User: The target is a Tir chaperone protein (CesT) family member from Shewanella.

Target sequence: MKNKKFTLLMMEFTQLVQGSSLLLDENHALLCDFDEMSCRIEDGVRVGLNDSILIMISMGGGPFQSEVALRINADFSLSSDGYIAQFQSEEYFFVRGIPLPEHPQALLKTLSNTLDIAKTLKQELSLHVAN

Starting nanobody: QVQLQESGGGLVQAGGSLRLSCAVSGITPGDYDMYWYRQAPGKQRELVAIITIGDTKWYADSAKGRFTISRDNTKNTVYLQMDNLKPEDTAVYYCNAASGDDFYWGQGTQVTVSS

Modelled complex:
């Protein structure tokens, strides 16, 4: 019944932000766009994280170096409690698992912070793509 | 004591402009994510705009292209510039600061857009 708490939070969050991109997919993940960045929010239960959510921010598939991403992941002052990953595509994501927020404003605050981190990391990745 | 005080609301004709101000005391607004919300009679409160600590700005679809959020840390003030106003923008507008589990709200300022 963990899905009920997640689903209610996603519905309340959707009502709060009123974005047209707010859709739950077949895996009950919320897809949304914040300005220029695409965001996916999933129930952490799918990956064995009880009472948690995963926030995944797309940083694009630019000509980034995976070695730089690994160094960033080891630098907690840059990555905080998240990490840069690639999954099945060339796209780089900033991934963060957090406890399930108690209400939609708390989710919004955490998402805002996560977007700022992802933006900074994308800039850092971009500095190391040339030459 | 944290206090948020909105001002700049009023009556305006459709197509007009208003600038809302949120005067902040008791906190440093540059250390907080700052939000504008609005609530029309009989409707749920809805998010209008965000300016994050990192100066990332986000706008609800209804506001995108017409509204601009900004912050002046020397005046401890957050602004919402509203252009090309529509009757659907009629609402009480609230400023909000969030820190950890705490949320600070102003009393709101009325915006009325006549046709």
């Amino acid at each position: 019944m963990k899905n009920k708490k997640f689903t209610l939070l996603m519905m309340e969050f959707t009502q709060l932000v009123q974005g047209s991109s707010l859709l739950l997919d077949e895996n009950h993940a919320l897809l949304c766009d914040f300005d220029e960045m695409s965001c996916r929010i999933e129930d952490g239960v799918r990956v064995g994280l009880n009472d948690s959510i995963l926030i995944m921010i797309s940083m694009g598939g630019g000509p980034f170096q995976s070695e730089v991403a690994l160094r960033i992941n080891a630098d907690f002052s840059l990555s905080s409690d998240g990490y840069i990953a690639q999954f099945q595509s060339e796209e780089y994501f900033f991934v963060r698992g957090i406890p399930l927020p108690e209400h939609p404003q708390a989710l919004l605050k955490t998402l805002s912070n996560t977007l700022d981190i992802a933006k900074t990391l994308k800039q850092e990745l971009s500095l190391h793509v040339a030459n | 004591q944290v206090q948020l005080q909105e001002s700049g609301g009023g009556l305006v004709q459709a197509g007009g402009s208003l600038r809302l101000s949120c005067a902040v005391s008791g906190i440093t607004p540059g250390d907080y994510d700052m939000y504008w919300y609005r609530q029309a009679p009989g409707k749920q409160r809805e998010l209008v705009a965000i300016i994050t600590i990192g100066d990332t700005k986000w706008y609800a679809d209804s506001a995108k292209g017409r509204f601009t959020i900004s912050r002046d840390n020397t005046k401890n003030t957050v602004y919402l510039q509203m252009d090309n106003l529509k009757p659907e923008d009629t609402a009480v507008y609230y400023c909000n600061a969030a820190s950890g589990d705490d949320f600070y709200w102003g009393q709101g300022t009325q915006v009325t857009v006549s046709s």

Model: All structures and binding outcomes here are predicted, not measured.

User: Numbering sequentially, what about I to T at positions 50 and 53, with G to R at position 100? Nanobody I50 rests on target L108, while I53 and G100 graze target D116 and K109.

Model: The predicted loss is large, and no reliable pose emerges. Lost hydrophobic contact or repulsion from target K109 could contribute, but the substitutions cannot be separated.

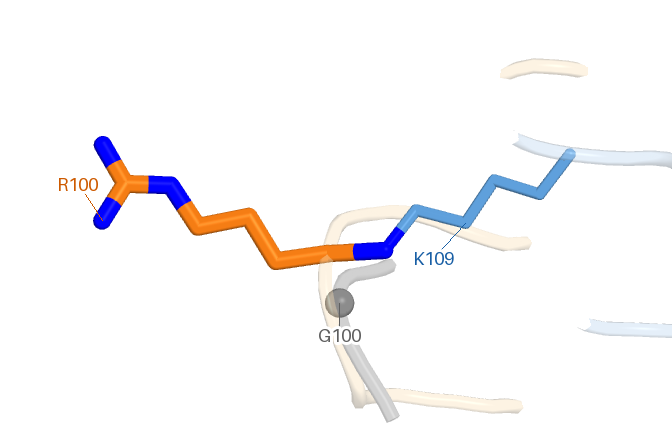
G to R at position 100 beside target K109, with the old side chain gray, the new orange and target residues blue. Throughout, dashed lines are the polar contacts of just the one model drawn; the text goes by what most predictions agree on, which may be fewer bonds.

User: What about W to A at position 58? This CDR2 tryptophan lies against target F34 and D35.

Model: It is predicted to be very damaging, leaving the pose uncertain. Alanine probably cannot cover the surface that the rings did.

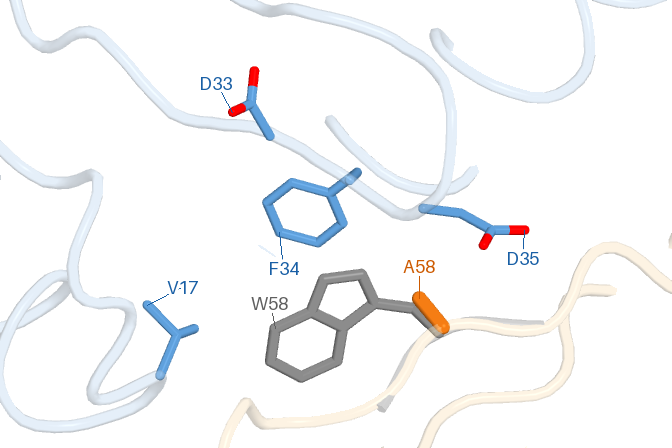
W to A at position 58, overlaid on the earlier pose, with target V17, F34 and D35.

User: And G to H at position 54, whose backbone hydrogen-bonds to target D116?

Model: The modelled interface deteriorates. Histidine only brushes D116, and losing the backbone bond is the likely cost.

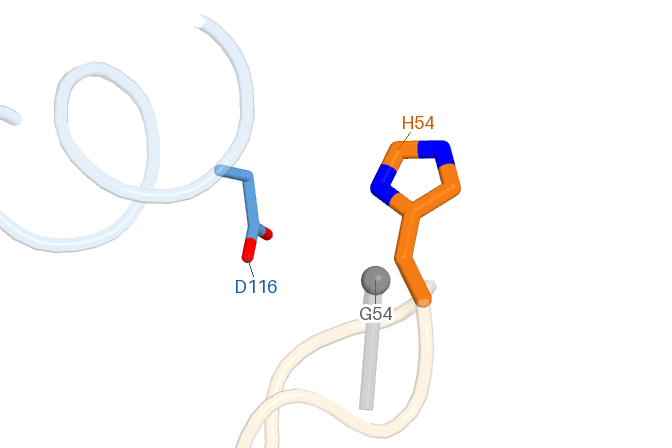
G to H at position 54, with target D116.

User: Take D to S at position 33, T to S at position 52 and K to H at position 57. Nanobody D33 sits near the like-charged target D116, T52 contacts target S112 and hydrogen-bonds to D116, and K57 skims target D35.

Model: The set is predicted to be tolerated, with no clear change, so the working design stays. S33 has no stable contact, S52 retains the D116 bond, and the H57 backbone bonds to D35. Nanobody Q44 and T56 also reach target Q15 and D35. Reduced repulsion may offset lost packing.

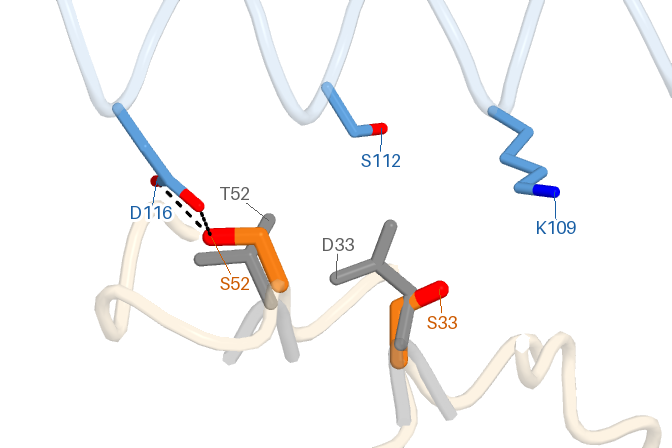
T to S at position 52 and D to S at position 33, with target K109, S112 and D116.

User: What does Y to W at position 35 do? The tyrosine leans on target L108.

Model: This mutant is predicted to bind far more weakly, with no dependable pose. The larger ring may not fit against the target helix.

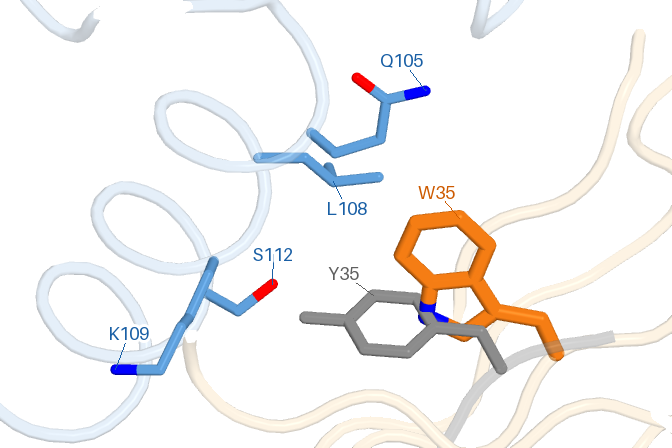
Y to W at position 35, with target L108, K109 and S112.

User: How about G to D at position 54, the glycine bonded to target D116?

Model: The predicted effect is strongly negative, and the pose is unresolved. A carboxylate there plausibly repels D116.

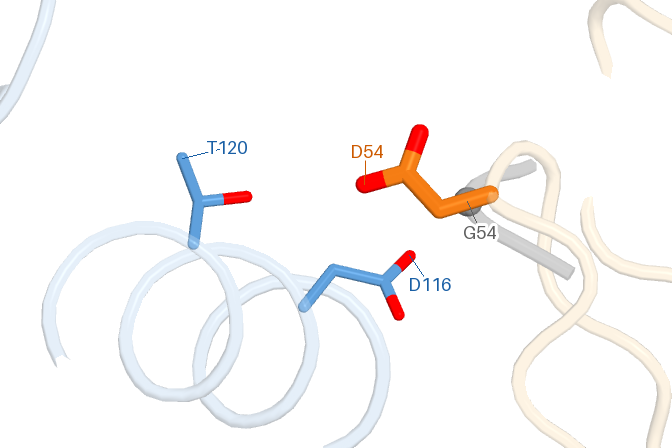
G to D at position 54, overlaid on the earlier pose, with target D116 and T120.

User: Consider Y to F at position 35, G to V at position 100 and F to L at position 103. Nanobody Y35 touches target L108, G100 grazes K109, and F103 covers target H103, Q105 and A106.

Model: Together they give a large predicted loss and no trustworthy pose. The missing hydroxyl at 35 or ring at 103 might matter, but neither is isolated.

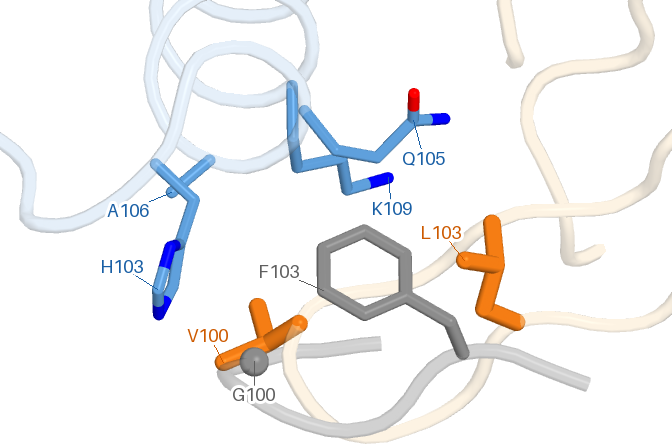
F to L at position 103 and G to V at position 100, with target Q105, A106 and K109.

User: What about T to K at position 52, which contacts target S112 and bonds to D116?

Model: It is predicted to be severely damaging, with no settled pose. Although its charge complements D116, lysine is probably too long for a spot that accommodates threonine or serine.

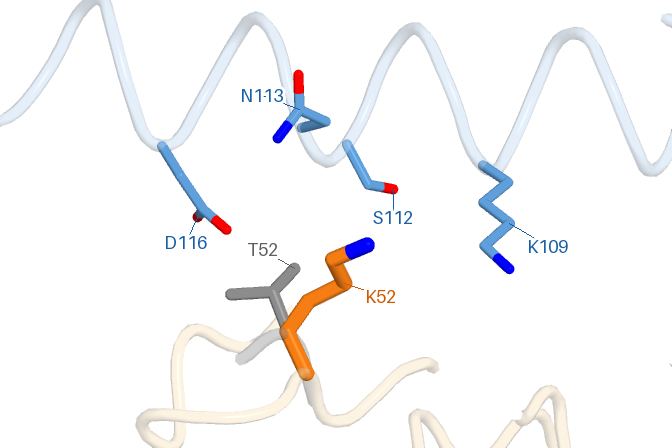
T to K at position 52, with target K109, S112 and D116.

User: And W to Y at position 58, against target F34 and D35?

Model: The modelled interface deteriorates sharply, and the placement is unreliable. With alanine also disfavored, the site seems to need tryptophan's broad surface.

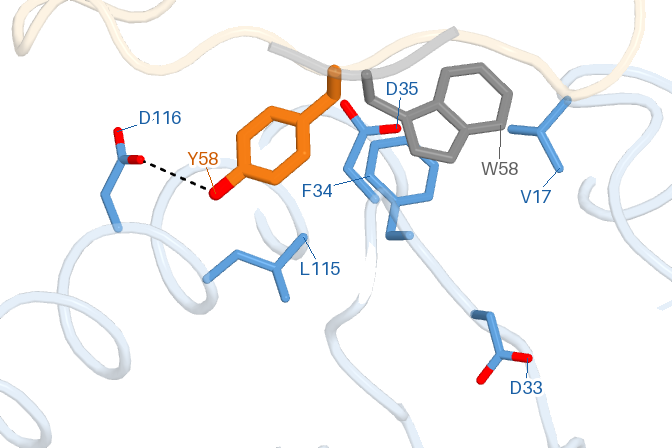
W to Y at position 58, with target V17, F34 and D35.

User: What happens with I to L at position 50, next to target L108?

Model: A large predicted gain makes this the working design. L50 now meets target F34. Elsewhere, the nanobody's G54 backbone bonds to target K119, T56 reaches D35 and D61 reaches G19, while T52 loses its packing against D116. Moving the side-chain branch outward probably lets the nanobody seat better.

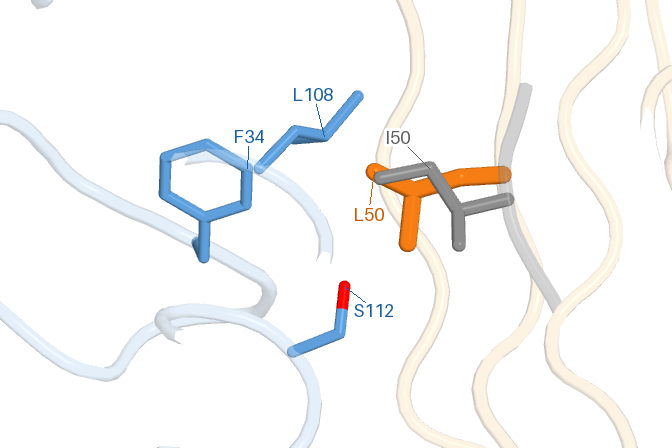
I to L at position 50, with target F34, L108 and S112.

User: Take Y to I at position 35, L to I at position 50 and F to P at position 103. Nanobody Y35 now contacts target L108 and bonds to S112, L50 meets F34, and F103 lies along Q105 and K109.

Model: This mutant is predicted to bind much more weakly. I35 scarcely reaches L108, I50 returns to L108, P103 has no lasting contact, and nanobody A98 leaves K109. The reversal at 50 likely hurts, and removing the aromatic rings may add to it.

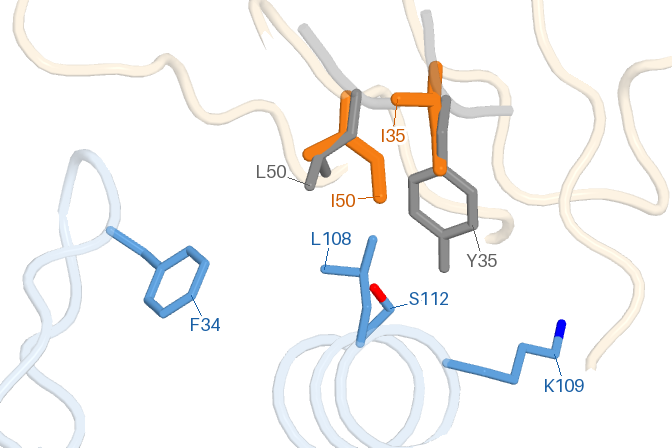
L to I at position 50 and Y to I at position 35, with target F34, L108 and S112.

User: What about I to V at position 53, which only brushes target D116?

Model: The predicted loss is large. Valine still grazes D116, and nanobody T52 and F103 regain packing with target D116 and H103, but L50 leaves F34. I53 may support the loop's shape, though its own contacts do not explain the effect.

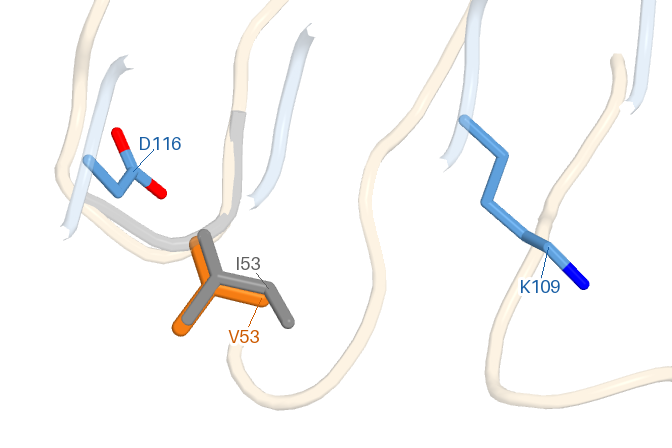
I to V at position 53, with target K109 and D116.

User: Consider G to Y at position 54, T to F at position 56 and W to F at position 58. The nanobody's G54 backbone bonds to target D116 and K119, T56 touches D35 and bonds to D116, and W58 covers V17 and F34.

Model: The predicted effect is heavily negative, without a credible pose. Losing W58 is a suspect, given the earlier mutants, but the new rings at 54 and 56 could also crowd the interface.

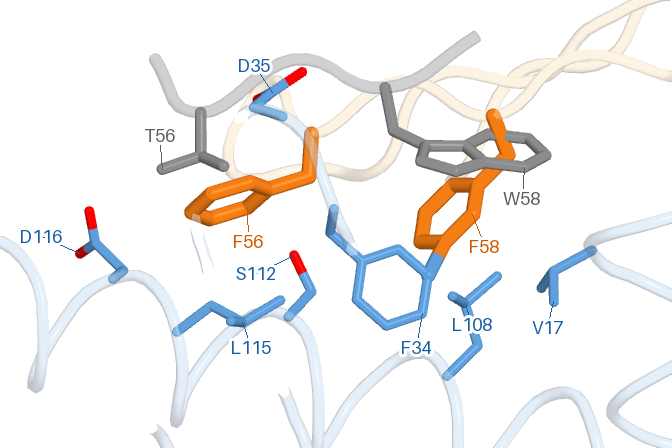
T to F at position 56 and W to F at position 58, with target V17, F34, D35 and D116.

User: How about D to G at position 33, Y to S at position 35 and T to K at position 56? Nanobody D33 is near target D116, Y35 engages L108 and S112, and T56 engages D35 and D116.

Model: The combination is predicted to be highly damaging, and no firm pose results. Stripping away Y35's ring or placing lysine near target K119 could be responsible.

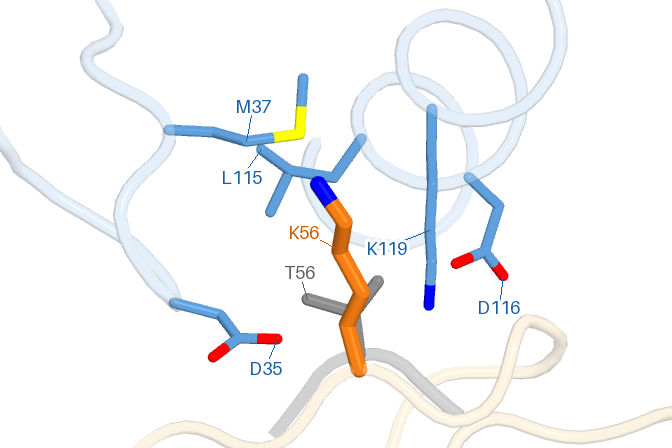
T to K at position 56, overlaid on the earlier pose, with target D35, D116 and K119.

User: And D to W at position 33, the CDR1 aspartate near target D116?

Model: It is predicted to be advantageous and joins L50 in the working design. W33 lies across target K109, S112 and N113 and hydrogen-bonds to D116. The nanobody's I53 backbone also bonds to D116, while T56 gives up that bond and touches F34. Repulsion apparently gives way to packing and a hydrogen-bond donor.

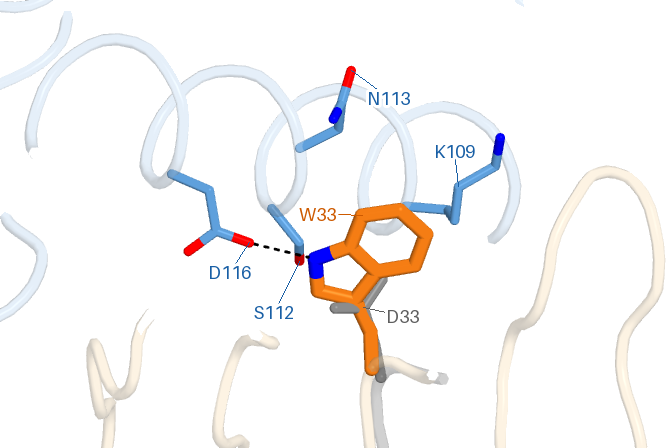
D to W at position 33, with target K109, S112, N113 and D116.

User: What about G to L at position 54, T to I at position 56 and G to T at position 100? The nanobody's G54 backbone bonds to target D116 and K119, T56 touches F34, D35 and M37, and the G100 backbone bonds to K109.

Model: This mutant is predicted to bind more tightly and becomes the working design. L54 keeps the backbone bonds and adds packing against D116 and K119, I56 nestles among target F34, M37, L115 and K119, and T100 keeps its bond. Nanobody T52 again presses against D116, and the S99 backbone bonds to K109. Extra hydrophobic burial is a plausible reason, though no substitution can be credited alone.

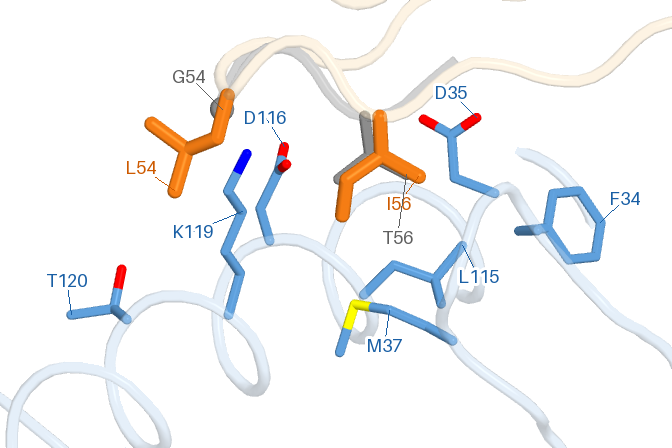
T to I at position 56 and G to L at position 54, with target F34, M37, L115, D116 and K119.

User: Which design is best overall, and what does this target want?

Model: The best carries W33, L50, L54, I56 and T100, with a confidently modelled interface and a large predicted gain over the start.

Its sequence: QVQLQESGGGLVQAGGSLRLSCAVSGITPGDYWMYWYRQAPGKQRELVALITILDIKWYADSAKGRFTISRDNTKNTVYLQMDNLKPEDTAVYYCNAASTDDFYWGQGTQVTVSS

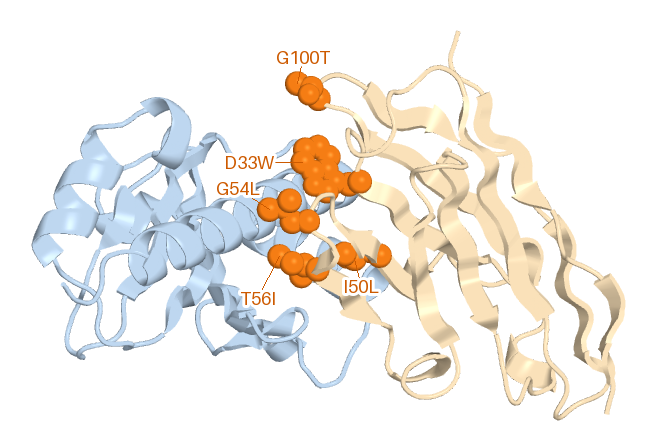
The whole final complex, target pale blue and nanobody pale orange, with side chains that differ from the start as orange spheres.

The predictions favor hydrophobic cover around target F34, from nanobody L50, W58 and probably I56. Along the target helix, they favor aromatic nanobody residues: W33 over K109 to N113, Y35 at L108 and S112, and perhaps F103 near Q105. Nanobody Y37 and L47 hold the neighboring target L16 throughout the starting and final poses.

Target D116 is best met by hydrogen-bond donors: W33, a small hydroxyl side chain at 52, and the backbone of 53 and 54. The predictions disfavor acidic residues near D116, lysine at 52, histidine at 54, valine for I53, tryptophan for Y35 and smaller replacements for W58.